Interviewer: The target is a bacterial protein annotated as part of a plasmid stabilization system. The site lies mostly on its strands and neighbouring loops, and the binder is a nanobody, numbered sequentially.

Target: MNLEKNWELKIDPGVYKDLSKIPKNYATKIWDAISYFSNSPYSGDIEKIKGEVNLWRRRVGVYRIFYEIYPKVNFIHILWIERRSSKTY

Starting binder: EVQLVESGGGLVQAGGSLRLFCAASGFTFSDYYDSWLRQAPGKRREWVALILADGTTAYADSVKDRFTISRDNAKNTVSLQMNSLKPEDTAIYFCARRRGYTRENYGNTPEYWGQGTQVTVSS

The two are predicted to dock like this:
Amino acid sequence: MNLEKNWELKIDPGVYKDLSKIPKNYATKIWDAISYFSNSPYSGDIEKIKGEVNLWRRRVGVYRIFYEIYPKVNFIHILWIERRSSKTY
Amino acid sequence: EVQLVESGGGLVQAGGSLRLFCAASGFTFSDYYDSWLRQAPGKRREWVALILADGTTAYADSVKDRFTISRDNAKNTVSLQMNSLKPEDTAIYFCARRRGYTRENYGNTPEYWGQGTQVTVSS
Repeated sequence: MNLEKNWELKIDPGVYKDLSKIPKNYATKIWDAISYFSNSPYSGDIEKIKGEVNLWRRRVGVYRIFYEIYPKVNFIHILWIERRSSKTY
Repeated sequence: EVQLVESGGGLVQAGGSLRLFCAASGFTFSDYYDSWLRQAPGKRREWVALILADGTTAYADSVKDRFTISRDNAKNTVSLQMNSLKPEDTAIYFCARRRGYTRENYGNTPEYWGQGTQVTVSS
């Protein structure tokens, strides 16, 4: 029962820039995933970033959404989007 | 040599007010993500309030409309104004600071903590 979900969602302005560079069909899927974060930030293919206090990522196809979760303040901050296959390790 | 030092804690009656201060020094970055957390006896430390680099604030439901976080960058202080205090607000209060995450810096964003200041609210 998810009747009390009321997460405040903040989207970094850079996310809109990132989405504008992504093919439309993938950008729509990513945006749908972002829109669902206010219901639950723990849904989907997610992973907490090792070594960081509060950084998470969610996979959407070959893309990853990076975000912060502050559970006790019901706050989510969407930070950036990147494509996994473009690596410069 | 970075340092966070909390002050302003103490004993107060229910319904009273306190203002906590966090003095910051030695930081070489300016995109602060600052927060107040608290740890009640026998409980885990939890976020109470946060203020992002752009001034965006968020609060735990249990303190919303009673507590106000603020930051004065000129004086290197972060404050927590606590009004209408309740016994359940009794805890050690900590300030914490880190840099905002970017795709270039994650993996290297240490978080800094103060020593904590005790707040005790009696009925």

Designer: Nothing here is measured; the structures and binding effects are all computational predictions.

Interviewer: The first round changes Y to N at position 101 and R to Y at position 103, in CDR3. Y101 lies against the target's E52, N54, L55, E68, L79 and W80, while R103 salt-bridges target D18 and touches W80. Would this variant improve our hit?

Designer: No, it is a predicted setback. N101 keeps target L55 and W80 and hydrogen-bonds to E68; Y103 touches target W80 and E82. Reduced packing or the lost salt bridge could be responsible.

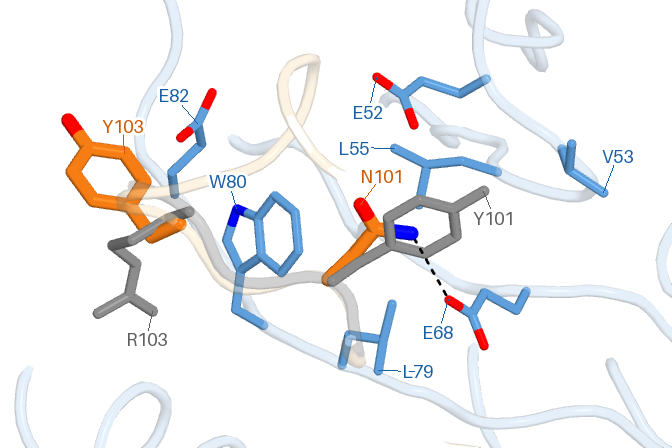
Y to N at position 101 and R to Y at position 103 near target L55, E68 and W80, with old side chains gray, new ones orange and target residues blue. The close-ups each come from a single predicted structure, whose polar contacts are dashed; only those that persist from model to model count as bonds in the text.

Interviewer: Y59 in CDR2 only grazes target V73. Would Y to W at position 59 be a step backward?

Designer: No, the prediction is more like standing still. Tryptophan also just grazes that valine, so the larger ring apparently adds little.

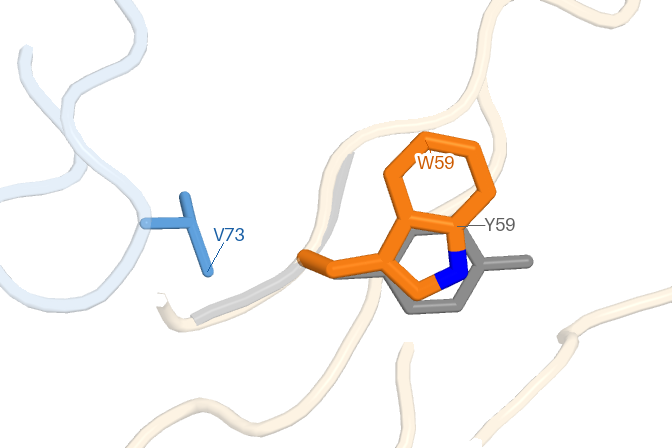
Y to W at position 59, beside target V73.

Interviewer: T102 skims target W80, and R103 holds target D18 and W80. With T to F at position 102 and R to L at position 103, is the complex more or less stable?

Designer: Far less stable, by prediction. No reliable bound arrangement emerges, so there are no contacts to interpret, and neither mutation can be singled out.

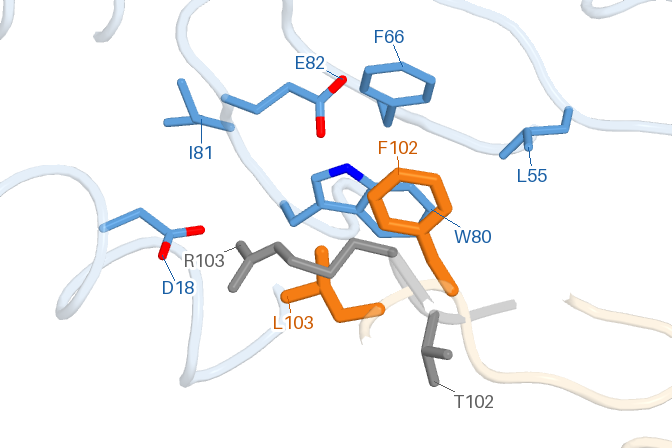
T to F at position 102 and R to L at position 103, laid onto the earlier pose near target D18 and W80.

Interviewer: T109 hydrogen-bonds to target E52. Should I worry that T to N at position 109 might wreck binding?

Designer: No, it seems to leave predicted binding alone. Asparagine hardly reaches the glutamate, suggesting that this bond is dispensable.

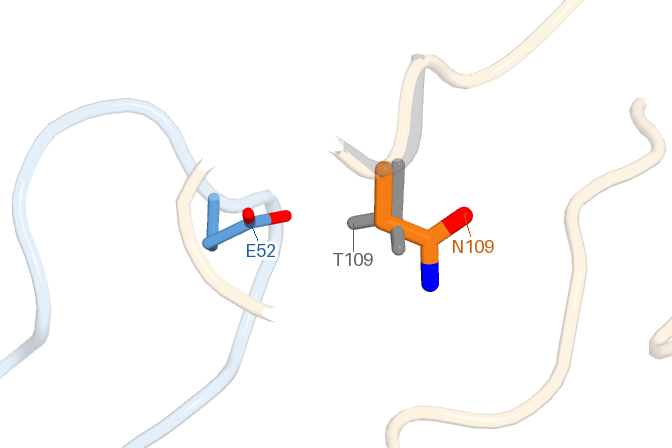
T to N at position 109, beside target E52.

Interviewer: Besides packing broadly, Y101 hydrogen-bonds to the target backbone at V53 and N54. After Y to P at position 101, does the nanobody bind more or less avidly?

Designer: Apparently neither; modelled binding looks unchanged. Proline loses those bonds but still rests on target L55 and E68. That packing, or a stiffer loop, may suffice.

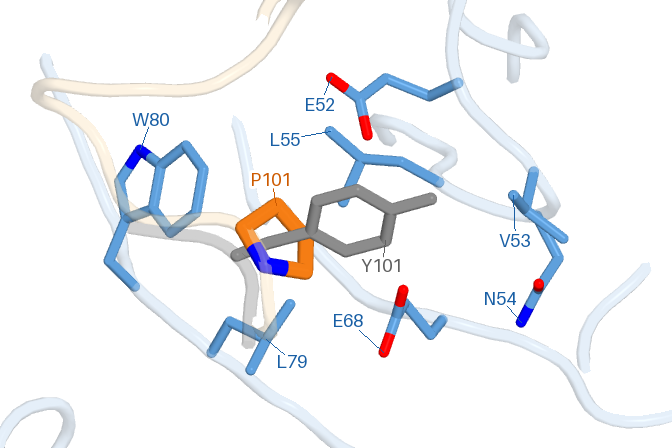
Y to P at position 101, near target V53, N54, L55 and E68.

Interviewer: L52 touches target K10, F75 and H77, and Y106 covers target I49, L55, F66 and W80. Predict the consequence of L to H at position 52 with Y to R at position 106.

Designer: Probably no change in computed engagement. H52 keeps only target K10, while R106 retains target L55, F66 and W80 and salt-bridges E82. Gains and losses may cancel.

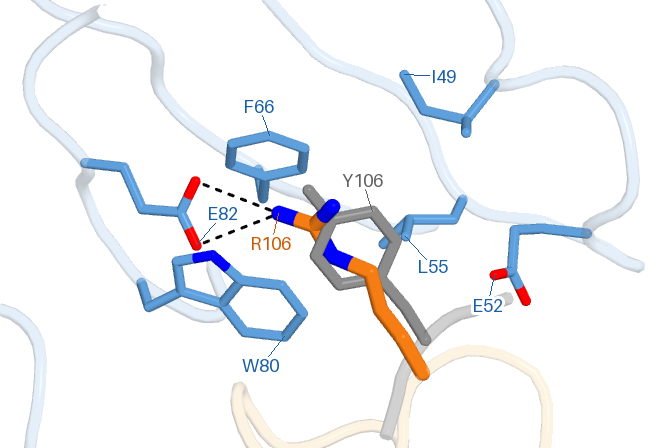
Y to R at position 106, near target F66, W80 and E82.

Interviewer: Y33 touches target E68 and hydrogen-bonds to H77; R98 salt-bridges target E68 and hydrogen-bonds to Y70. Would Y to K at position 33 with R to L at position 98 improve the working design?

Designer: No, it is predicted to be a lateral change. K33 takes over the salt bridge to target E68, and L98 meets target V53. Relocating the positive charge plausibly compensates.

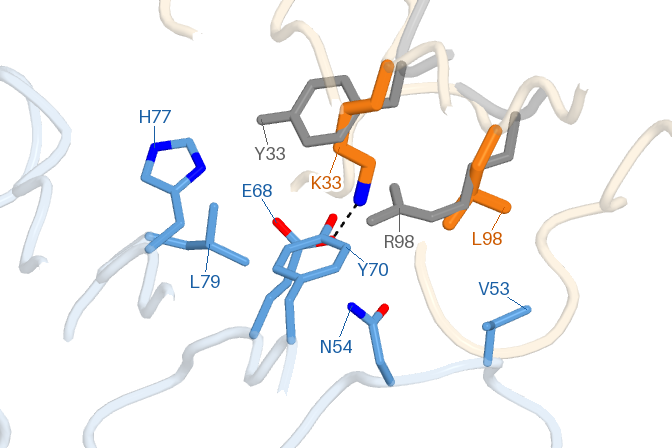
Y to K at position 33 and R to L at position 98, near target V53, E68 and H77.

Interviewer: Would Y to G at position 101, removing the ring that lies on target L55, E68 and W80, be a step backward?

Designer: Yes, predicted binding worsens. Glycine scarcely meets the target. Given that proline is tolerated, this position seems to need some packing or rigidity, and glycine supplies neither.

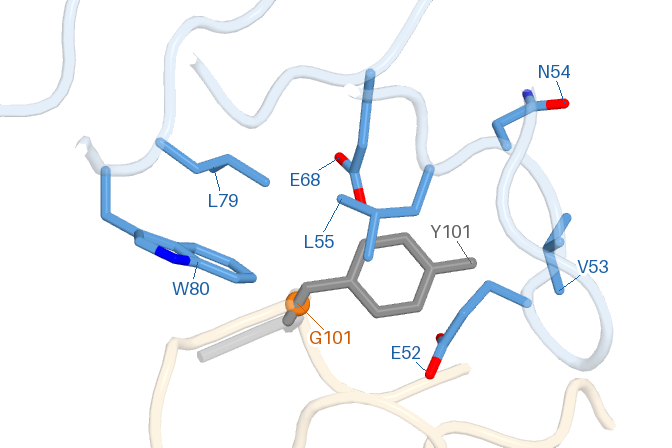
Y to G at position 101, near target L55, E68 and W80.

Interviewer: A58 sits against target V73 and F75. Would A to F at position 58 make the complex more or less stable?

Designer: About equally stable in the model. Phenylalanine touches the same pair, while binder E46 loses its salt bridge to target K72. The added bulk seems to bring no net benefit.

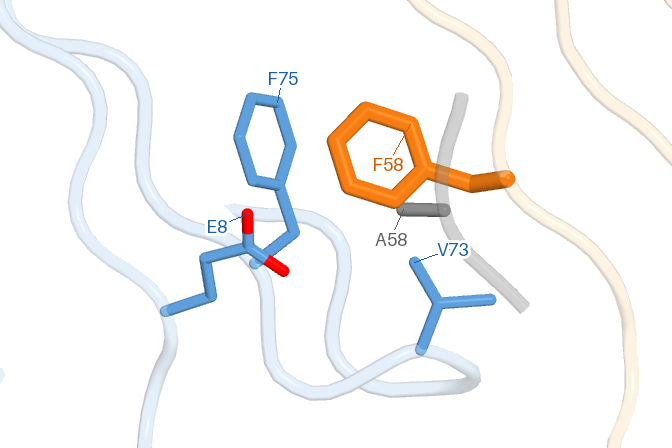
A to F at position 58, beside target V73 and F75.

Interviewer: L50 in CDR2 nestles against target Y70 and F75. Should I worry about L to R at position 50?

Designer: Yes, binding is predicted to worsen. Arginine touches and hydrogen-bonds to target Y70 but loses F75. This aromatic patch probably prefers a nonpolar partner.

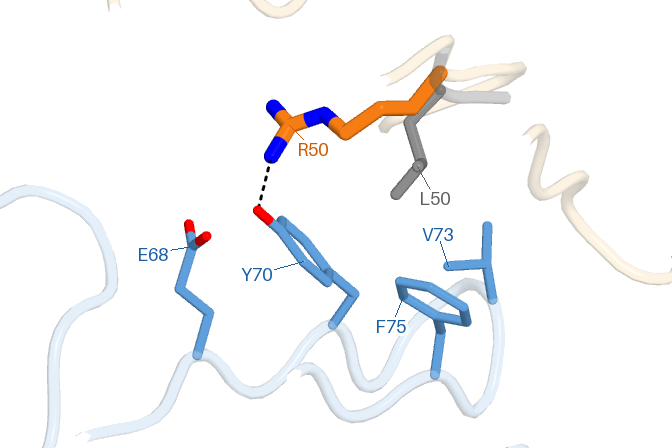
L to R at position 50, beside target Y70 and F75.

Interviewer: T56 hydrogen-bonds to target K10 and touches F75. After T to E at position 56, is binding more or less avid?

Designer: Neither, the prediction suggests. Glutamate salt-bridges target K10 but leaves F75 and sits near the target's E8, where repulsion may offset the gain. The starting sequence remains the working design.

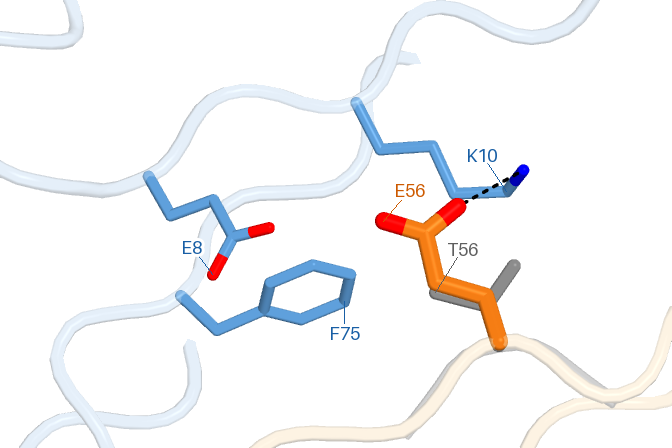
T to E at position 56, near target E8, K10 and F75.

Interviewer: F29 in CDR1 makes no lasting target contact. What do you predict for F to Y at position 29?

Designer: Probably stronger engagement in the model, so Y29 joins the working design. It also stays off the target. Binder Y33 and Y101 gain hydrogen bonds to target E68 and E52 respectively, though Y101 loses target N54. The effect may be indirect; the contacts don't clearly explain it.

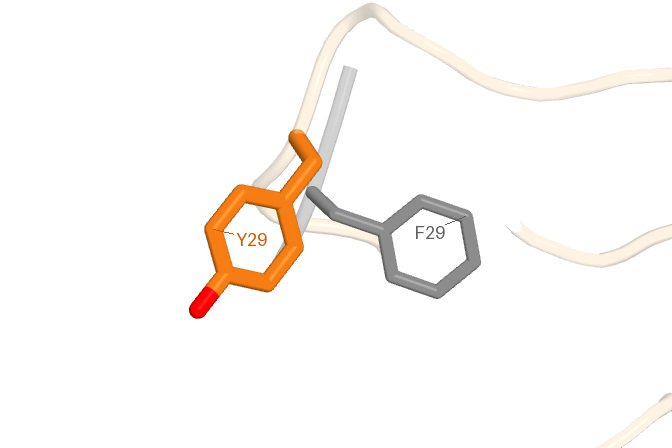
F to Y at position 29, with no target residue close enough to draw.

Interviewer: L50 contacts target Y70 and F75, and T109 bonds to target E52. Would L to N at position 50 with T to S at position 109 be an improvement?

Designer: No, a large predicted setback. Both replacements only brush the target, and binder T56 loses its hydrogen bond to target K10. Earlier rounds point toward lost hydrophobic packing at position 50, but this pair doesn't isolate it.

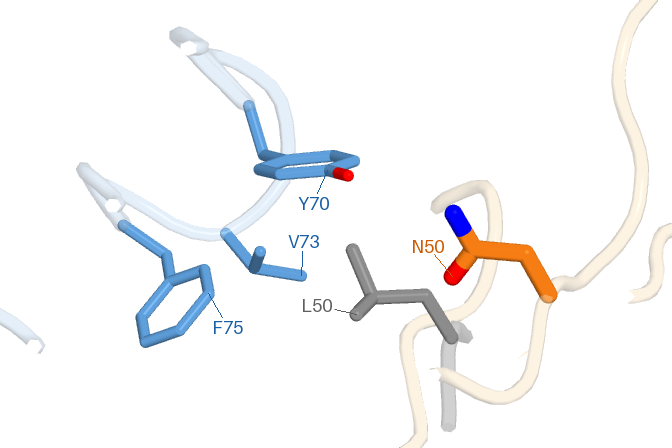
L to N at position 50, near target Y70 and F75.

Interviewer: G100 in CDR3 has no persistent partner on the target. Would G to K at position 100 be a step backward?

Designer: No, a predicted step forward, and the working design keeps it. Lysine salt-bridges target D12, probably helping by reaching a charge that glycine cannot.

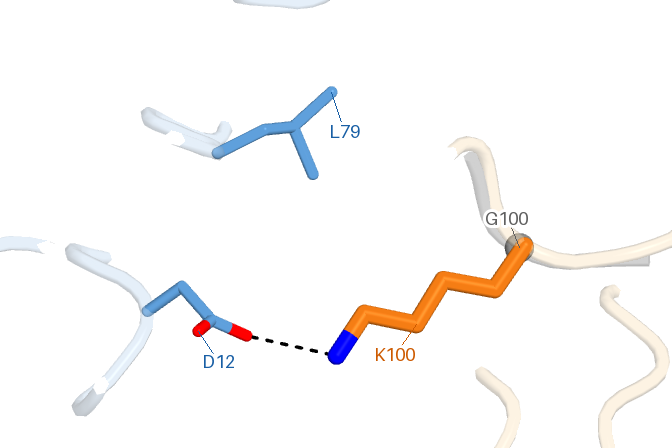
G to K at position 100, near target D12 and L79.

Interviewer: P110 also lacks a regular target contact. With P to E at position 110, is the complex more or less stable?

Designer: About equally stable, as computed, so proline stays. Glutamate finds no partner, and binder T109 gains packing and a backbone hydrogen bond with target E52, apparently to little effect.

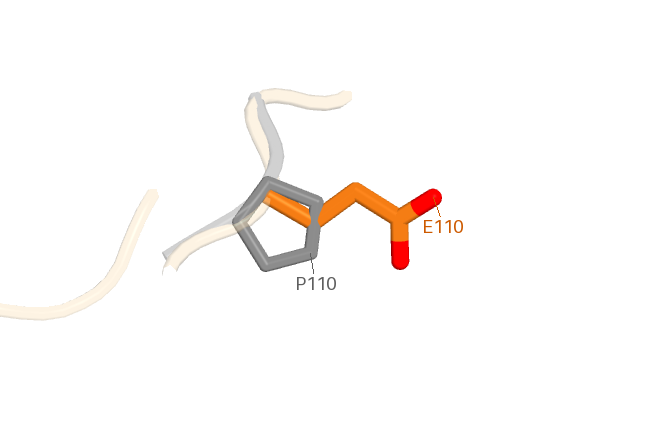
P to E at position 110, with no target residue close enough to draw.

Interviewer: This round pairs P to E at position 110 with E to M at position 111. Of the old residues, only E111 touches the target, at V53. Should I worry about binding?

Designer: No, it is expected to strengthen, and both mutations are carried forward. Neither new residue holds the target, and binder T109 gains the same contacts as in the previous round. The difference points to M111, alone or together with E110, though the contacts don't reveal why.

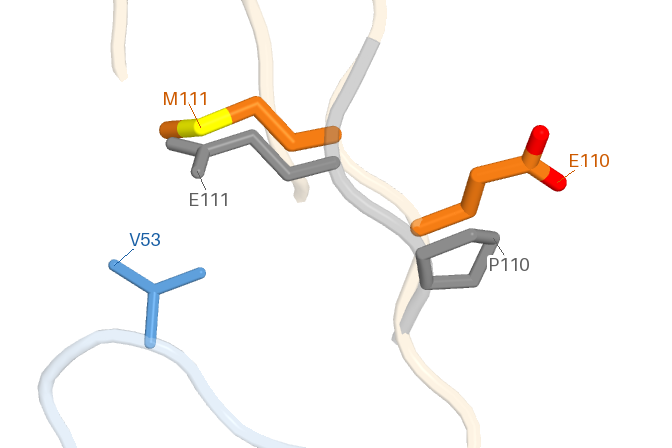
P to E at position 110 and E to M at position 111, with target V53.

Interviewer: Y33 now hydrogen-bonds to target E68 and H77, and Y101 keeps its broad footprint. After Y to F at position 33 and Y to T at position 101, does the nanobody bind more or less avidly?

Designer: Less avidly, it seems from the prediction. F33 lacks the hydroxyl for those bonds and leans on target Y70. T101 touches target L55 and W80 and hydrogen-bonds to E68, covering less surface. Either loss could matter.

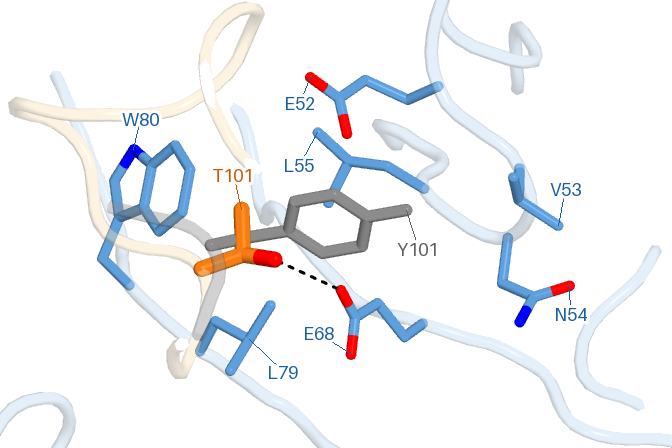
Y to T at position 101, near target L55, E68 and W80.

Interviewer: Which design comes out best overall?

Designer: The one with F to Y at position 29, G to K at position 100, P to E at position 110 and E to M at position 111. It is predicted to bind far better than the start, with a confidently modelled interface.

Its sequence: EVQLVESGGGLVQAGGSLRLFCAASGFTYSDYYDSWLRQAPGKRREWVALILADGTTAYADSVKDRFTISRDNAKNTVSLQMNSLKPEDTAIYFCARRRKYTRENYGNTEMYWGQGTQVTVSS

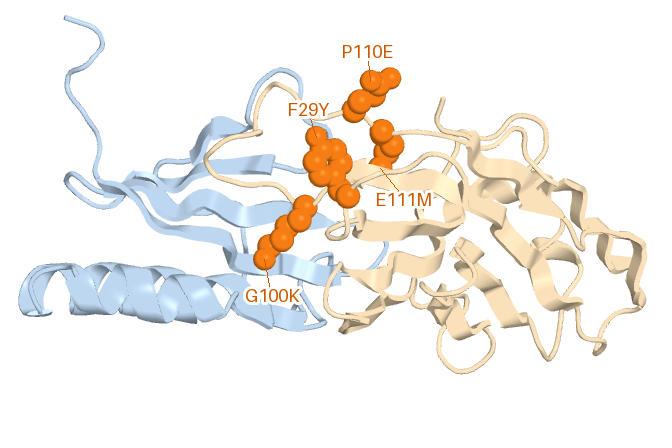
The whole final complex, with the target pale blue, the binder pale orange and the mutated side chains as orange spheres.

Interviewer: What does this target want from a binder?

Designer: The predictions favor nonpolar packing on two patches. Binder L50 suits target Y70 and F75, while Y101 and Y106 cover the surface around target L55 and W80. Proline is tolerated at 101, as is arginine at 106 within a paired change.

Around those patches, the favored design answers charge with opposite charge: binder R98, K100 and R103 face target E68, D12 and D18, and binder D54 and E46 face target K10 and K72. Binder Y33 hydrogen-bonds to target E68 and H77, and the binder backbone from 107 to 109 holds target E52. Tyrosine at 29 and the E110 and M111 pair are favored without direct contact.

The predictions argue against charged or small polar residues at binder position 50 and glycine at 101. They also suggest caution with small polar residues at 101 and with replacing R103, although that evidence comes only from paired mutations.